Side-chain substitutions in a nanobody against ribosomal protein bS20

A glutamate stands at the end of a helix in small ribosomal subunit protein bS20 from Synechococcus sp., offering a negative charge beside a largely hydrophobic patch. This surface is the site for a 122-residue nanobody. All structures here are computed, and every change in binding is a prediction with no measurement behind it.

Target sequence: MANNKSSKKRVEIGERNRLQNKAYKSALRTLMKRCFTACSAYIEAPGDEAKTTLTTSLNAAFSKIDKAVKRGVMHRNAGAHQKSRLSIAVKRAIEPSVS

Starting nanobody: QVQLQESGGGLVQAGGSLRLSCAASGNISNIYYMGWYRQAPGKEREFVAGITRSGKTHYADSVKGRFTISRDNAKNTVYLQMNSLKPEDTAVYYCAVVKYSKYDDPIFIFYWGQGTQVTVSS

The two are predicted to dock like this:
């Protein structure tokens, strides 16, 4: 009785959430790829413009990871791991001789 | 895992030329990029020139037009032809090799040679 309306609403909410989570993960994958590509570009041609592009793409990916964790699309430990991957790649590109 | 053997450094008068060589050996799969960096006393190590596997080159502004990087993929060797040398080119020159692996952390790994001294006297 009341469960039939509630069950239908839950199915609709569940489907919307699934599609939103898929879009979030796809957008994050794109931002991370952009950041890794910016690392390659900096390694090949170091310079201030390439560094700005790199840091801008890093910040965009970090922001997206933070939002994904806040929304529950991603666990905080997974978010920290992806941030670590990005940070290490960026540091290696900019400061290749850091000991 | 990657060994780098540099050669060709030395003492030269301003306006002179030197040719540096760097041969890579060991686990040379997935070498993405080869290049040269230099470090003068009291300064940070700086990029000089680099070349991709496909042969695309890039140079620091300070050496553009004077230095030429080239690569022999069969020998996994990179060369730096340095012409019109100036006293400010005096530094230890380091060969660098960059490997890419999506499975490693970090994704980009730099390997360095021991360096070769280039001294340009006025």

Numbering is sequential along each chain and follows no antibody scheme. The target's glutamate is E44, which shares its helix with F36, C39, S40 and I43 and is followed by the loop residues A45 and P46. Another helical stretch supplies R85, I88, A89, R92, E95 and P96. The starting nanobody, which serves as the first lead, meets the E44 region with CDR1 and CDR2, spans both helices with CDR3, and adds framework contacts at the two prolines. Substitutions are always in the nanobody, and each mutant is compared with the current lead.

The first mutant combines V98->A, P106->L, I107->L and F108->Q in CDR3, and computed binding goes down. In the lead, V98 rests on target I43, P106 on I88 and R92, I107 on F36, and F108 on C39, S40 and I43. The mutant cannot be placed reliably, so its contacts are unknown. Thinning the hydrophobic cover over I43 is a plausible cost, but no single substitution can be blamed.

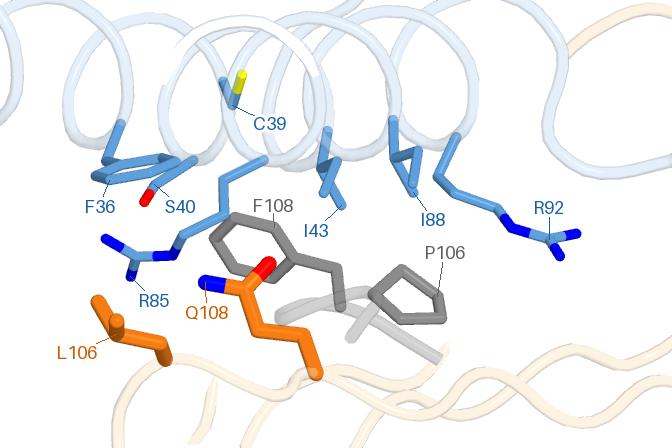
F108->Q and P106->L on the earlier pose near target F36, I43, I88 and R92, with old side chains gray, new ones orange and target residues blue. Throughout, dashed lines are the polar contacts of just the one model drawn; the text goes by what most predictions agree on, which may be fewer bonds.

With Y32->V alone, in CDR1, computed binding goes down. The tyrosine both lies against target E44 and hydrogen bonds to it. Valine is shorter and has no hydroxyl, which may be why the model finds no dependable binding mode.

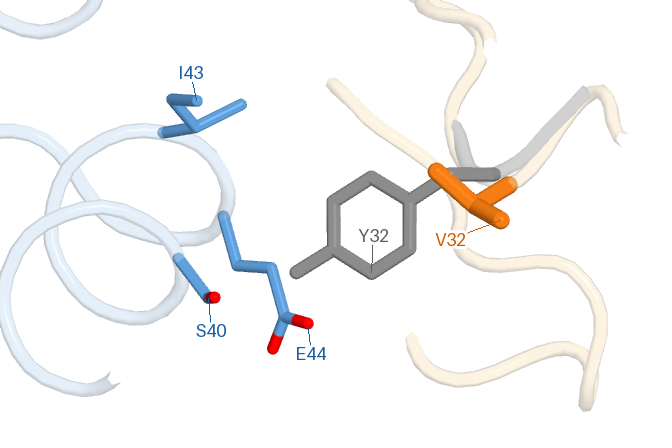
Y32->V on the earlier pose, beside target S40, I43 and E44.

Computed binding goes down for the combination of Y32->N, T52->Y, H58->I and F108->I. CDR2 residues T52 and H58 originally touch target E44 and A45, so the mutant alters much of the surface around the glutamate while also removing the ring from I43. Its placement is uncertain, and the effects cannot be separated.

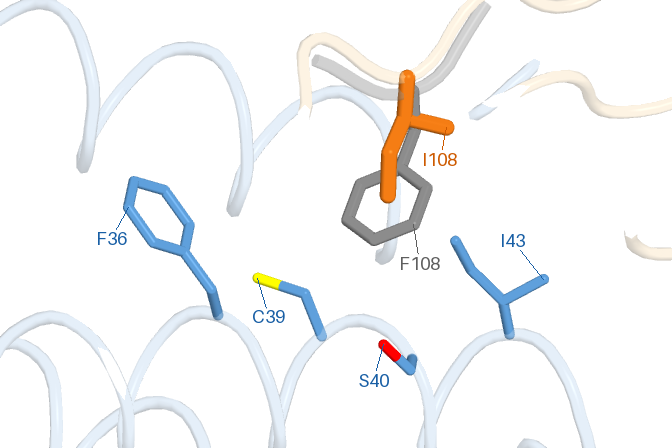
F108->I on the earlier pose, with target F36, C39, S40 and I43.

The next mutant carries D105->E, P106->S and F110->N in CDR3, and computed binding goes down, again without a trustworthy structure. D105 only grazes target H81 and R85, whereas F110 lies against I43 and P96. A small polar amide seems a poor replacement between those nonpolar side chains, although the loss of the proline may matter too.

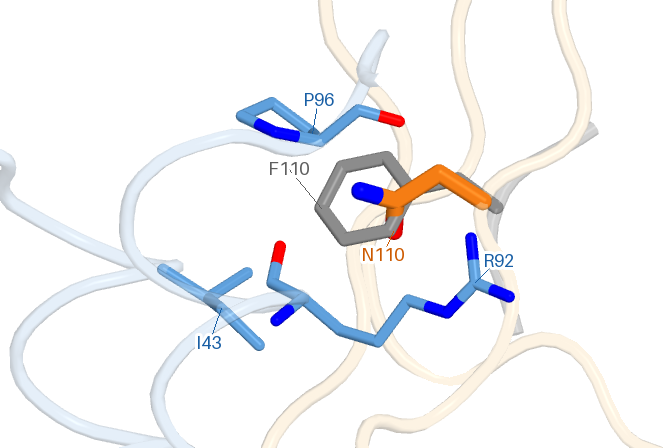
F110->N on the earlier pose, among target I43, R92 and P96.

When P106->S is made by itself, computed binding goes down and the complex is poorly defined. Serine probably cannot reproduce the proline's packing against target I88 and R92. This substitution could therefore account for at least part of the preceding result.

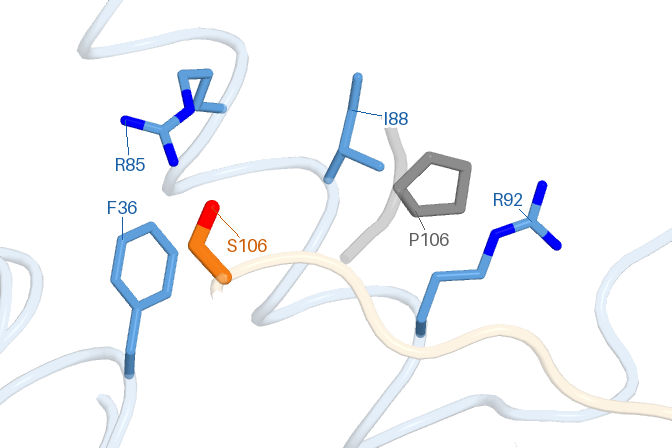
P106->S on the earlier pose, near target F36, R85, I88 and R92.

Pairing Y32->R with P106->T also sends computed binding down. Arginine might be expected to suit target E44, but it replaces the tyrosine's ring and hydroxyl while threonine replaces the proline against I88 and R92. No convincing arrangement emerges to show whether a salt bridge forms.

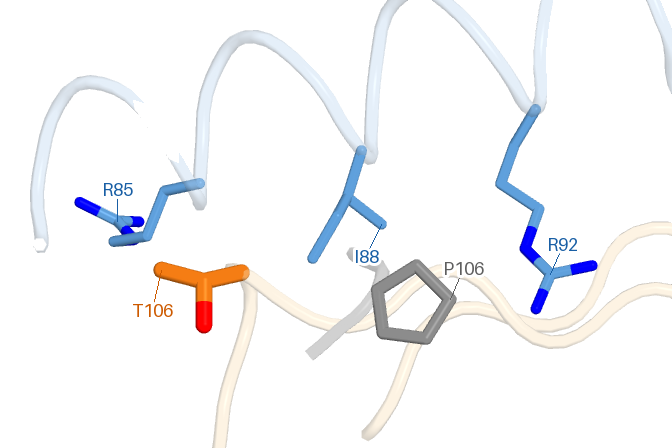
P106->T on the earlier pose, facing target R85, I88 and R92.

For K102->R with F110->I, both in CDR3, computed binding goes down. K102 hardly reaches target R85, and arginine preserves its charge, so suspicion falls on position 110. Isoleucine is hydrophobic but may be too small to span I43 and P96, though the mutant's structure is too uncertain to confirm this.

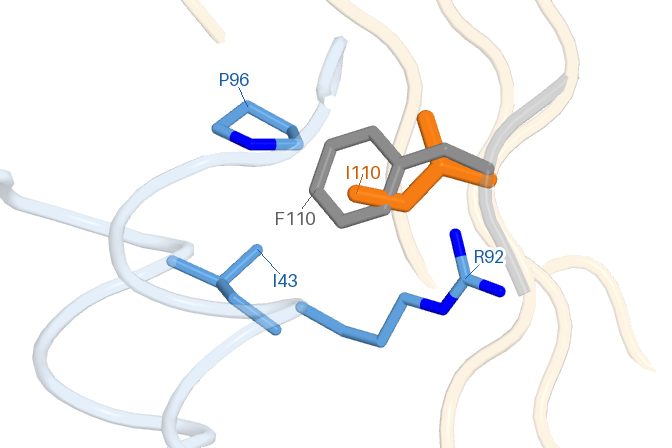
F110->I on the earlier pose, with target I43, R92 and P96.

With the single substitution F110->W, computed binding goes up. Tryptophan keeps the contacts with target I43 and P96, extends to R92, and hydrogen bonds to the R92 backbone. The indole offers a broader face and an NH donor that phenylalanine lacks, which apparently outweighs a lost hydrogen bond between nanobody Y33 and the E44 backbone. This mutant becomes the current lead.

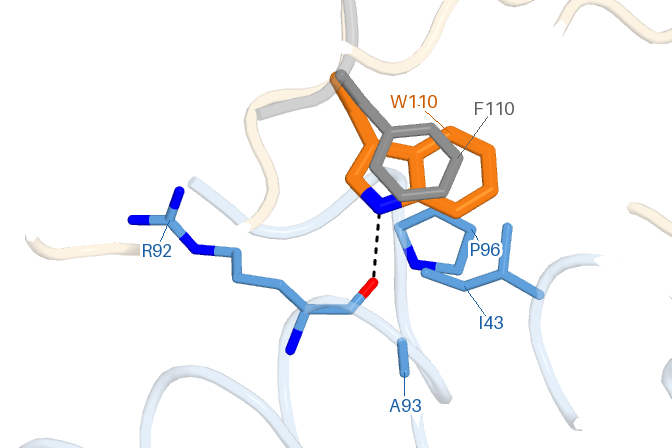
F110->W among target I43, R92, A93 and P96.

Y32->W, H58->R and W110->I together bring computed binding sharply down. The lead's Y32 hydrogen bonds to target S40 and E44, H58 touches A45, and W110 bridges the helices. No reliable complex is predicted. Isoleucine cannot supply the indole's hydrogen bond, and tryptophan at 32 lacks the hydroxyl, so both are reasonable suspects.

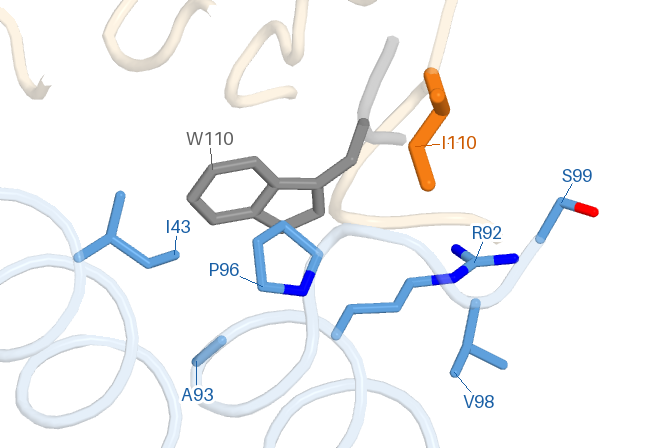
W110->I near target I43, R92, A93 and P96.

A mutant with R53->D and T57->I in CDR2 and P106->N in CDR3 sees computed binding go up. Neither CDR2 position holds a lasting contact before or after. Within CDR3 the partners change: P106 lay on target I88, N106 lies on F36, and I107 moves from F36 to I88, while F108 leaves C39. Salt bridges appear from nanobody K56 to E44 and from D104 to R85. Proline is thus replaceable in this setting, perhaps because the loop can settle differently, though the gain cannot be assigned to asparagine alone. All three substitutions pass into the current lead.

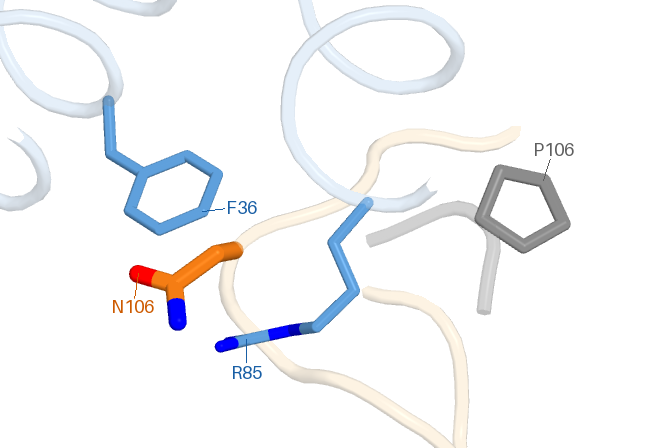
P106->N near target F36 and R85, with the old binder laid onto the new pose.

Computed binding goes up with Y33->A in CDR1 and I109->T in CDR3. Alanine gives up the tyrosine's contact with target I43, but threonine hydrogen bonds to R92 from a position that previously had no stable partner. Nanobody Y37, V98 and W110 gain packing on P96, I43 and E95 respectively, while Y32 and W112 lose hydrogen bonds to the backbones of S40 and S97. The new hydroxyl and the room freed at 33 may both contribute, and both are carried forward.

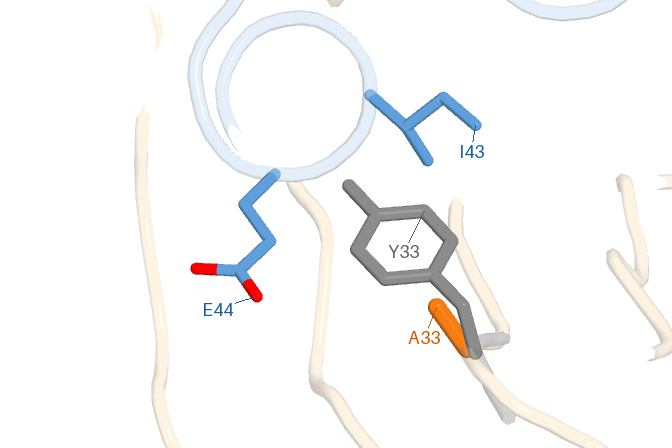
Y33->A beside target I43 and E44.

On introducing V98->Y, D104->K, I107->W and F108->Q, computed binding goes down steeply. The nanobody shifts on the target, and although Y98 still reaches I43, the other new side chains find no lasting partners. Lost are the D104 salt bridge to R85, the I107 packing on I88, A89 and R92, and the F108 contacts with S40, I43 and R92. N106 and T109 also disengage, and Y37 slides from P96 to P46. New backbone hydrogen bonds from Y103 and D105 to R92 evidently do not compensate. Lysine facing an arginine, and bulky tryptophan in a site fitted by isoleucine, are plausible causes.

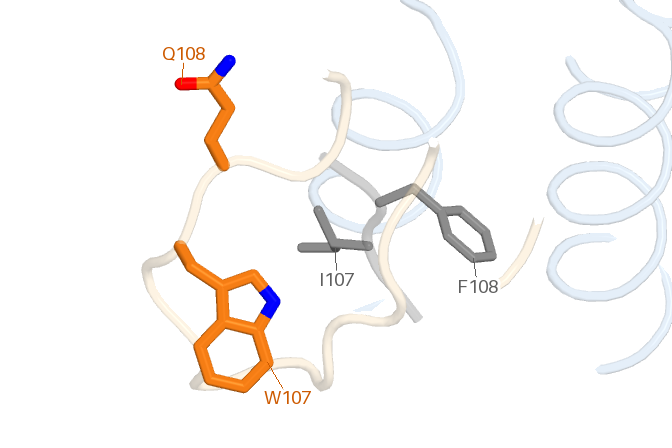
I107->W and F108->Q, with the old binder laid onto the new pose and no target residue near enough to draw.

The mutant bearing K56->N, D104->Y and I107->Q shows computed binding going down. Neutral side chains remove the salt bridges to target E44 and R85, although nanobody D105 takes over the latter. Q107 retains I88 but leaves A89 and R92, and the hydrogen bonds from F108 and T109 to R92 disappear. Since R85 finds another partner, the decline may owe more to the weakened hold on E44 and R92.

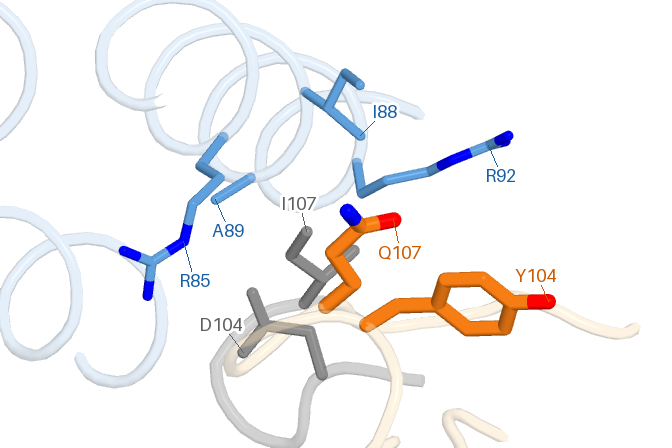
I107->Q and D104->Y near target R85, I88, A89 and R92.

With I31->V in CDR1 and T52->R in CDR2, computed binding stays about level. Position 31 remains out of steady contact. R52 keeps the threonine's packing on target E44 and adds a salt bridge, but Y32 lets go of E44 and hydrogen bonds to the S40 backbone instead. One partner for the glutamate seems simply to displace another, and the current lead is unchanged.

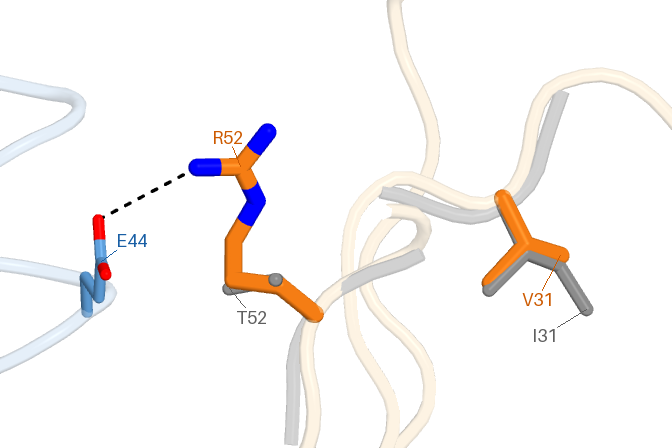
T52->R and I31->V, with target E44.

Computed binding goes far down for Y32->R, N106->V, F108->W and W110->Q. These positions contact target E44, F36, S40, I43, R92 and P96 in the lead, and the mutant has no credible placement. Glutamine can donate a hydrogen bond but lacks the indole's broad face, and a larger ring at 108 evidently does not rescue the combination.

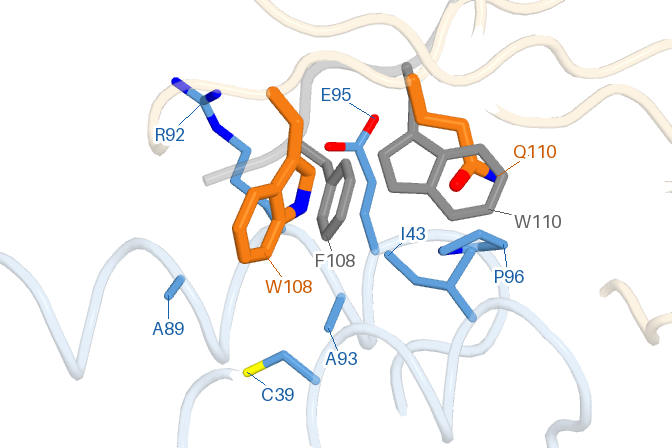
F108->W and W110->Q on the earlier pose, near target C39, I43, R92 and P96.

Combining N30->R and A33->M in CDR1, H58->N in CDR2 and K102->S in CDR3, computed binding goes up. M33 restores a contact with target I43 from this position, as Y32 relinquishes its own. N58 keeps the histidine's contact with A45, adds packing on E44, and hydrogen bonds to the E44 backbone. Positions 30 and 102 have no persistent contacts in either form, so the flexible methionine and the compact amide are the likelier contributors, though neither is tested alone.

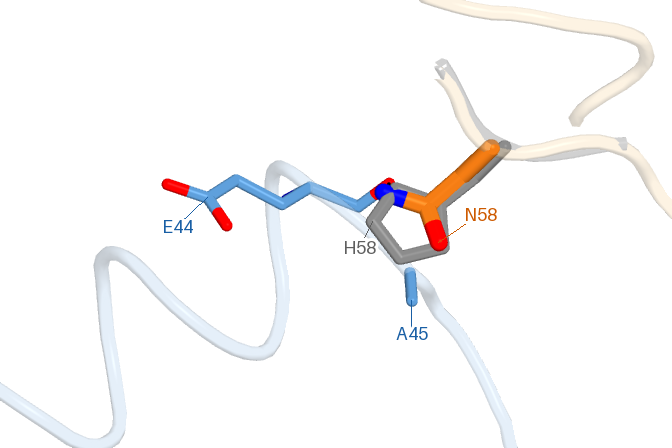
H58->N beside target E44 and A45.

This last mutant is the best design overall, with a confidently modelled interface and computed binding far above that of the start. It carries N30->R, Y33->M, R53->D, T57->I, H58->N, K102->S, P106->N, I109->T and F110->W.

Final nanobody: QVQLQESGGGLVQAGGSLRLSCAASGNISRIYMMGWYRQAPGKEREFVAGITDSGKINYADSVKGRFTISRDNAKNTVYLQMNSLKPEDTAVYYCAVVKYSSYDDNIFTWYWGQGTQVTVSS

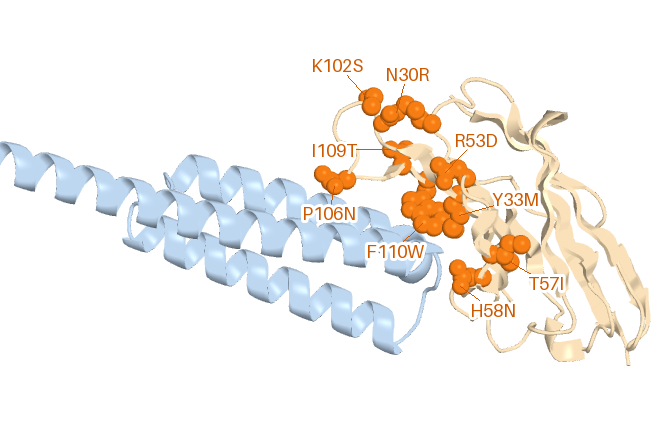
The final complex, with the target pale blue, the nanobody pale orange and side chains that differ from the start as orange spheres.

The predictions favor a binder that covers the target's hydrophobic patch and pairs with the charged residues around it. The clearest preference is for tryptophan at nanobody position 110, spanning target I43 and P96 and bonding to the R92 backbone. M33, V98 and F108 complete the nonpolar cover of I43, I107 fits against I88 and A89, and framework residues Y37, F47 and W112 rest on the prolines. Target E44 is best served by tyrosine at 32, a positive charge at 56 and a small amide at 58, while R85 pairs with an aspartate at 104 and R92 with a hydroxyl at 109. Position 106 accommodates proline or, in the rearranged loop, asparagine against F36.

The predictions disfavor valine at 32, serine at 106 in the starting loop, and an expectation of gain from crowding another charge onto E44. On the weaker evidence of combined substitutions, they also argue against any other replacement tried at 32, non-aromatic side chains at 110, altering I107 or F108, and removing the charges at 56 and 104.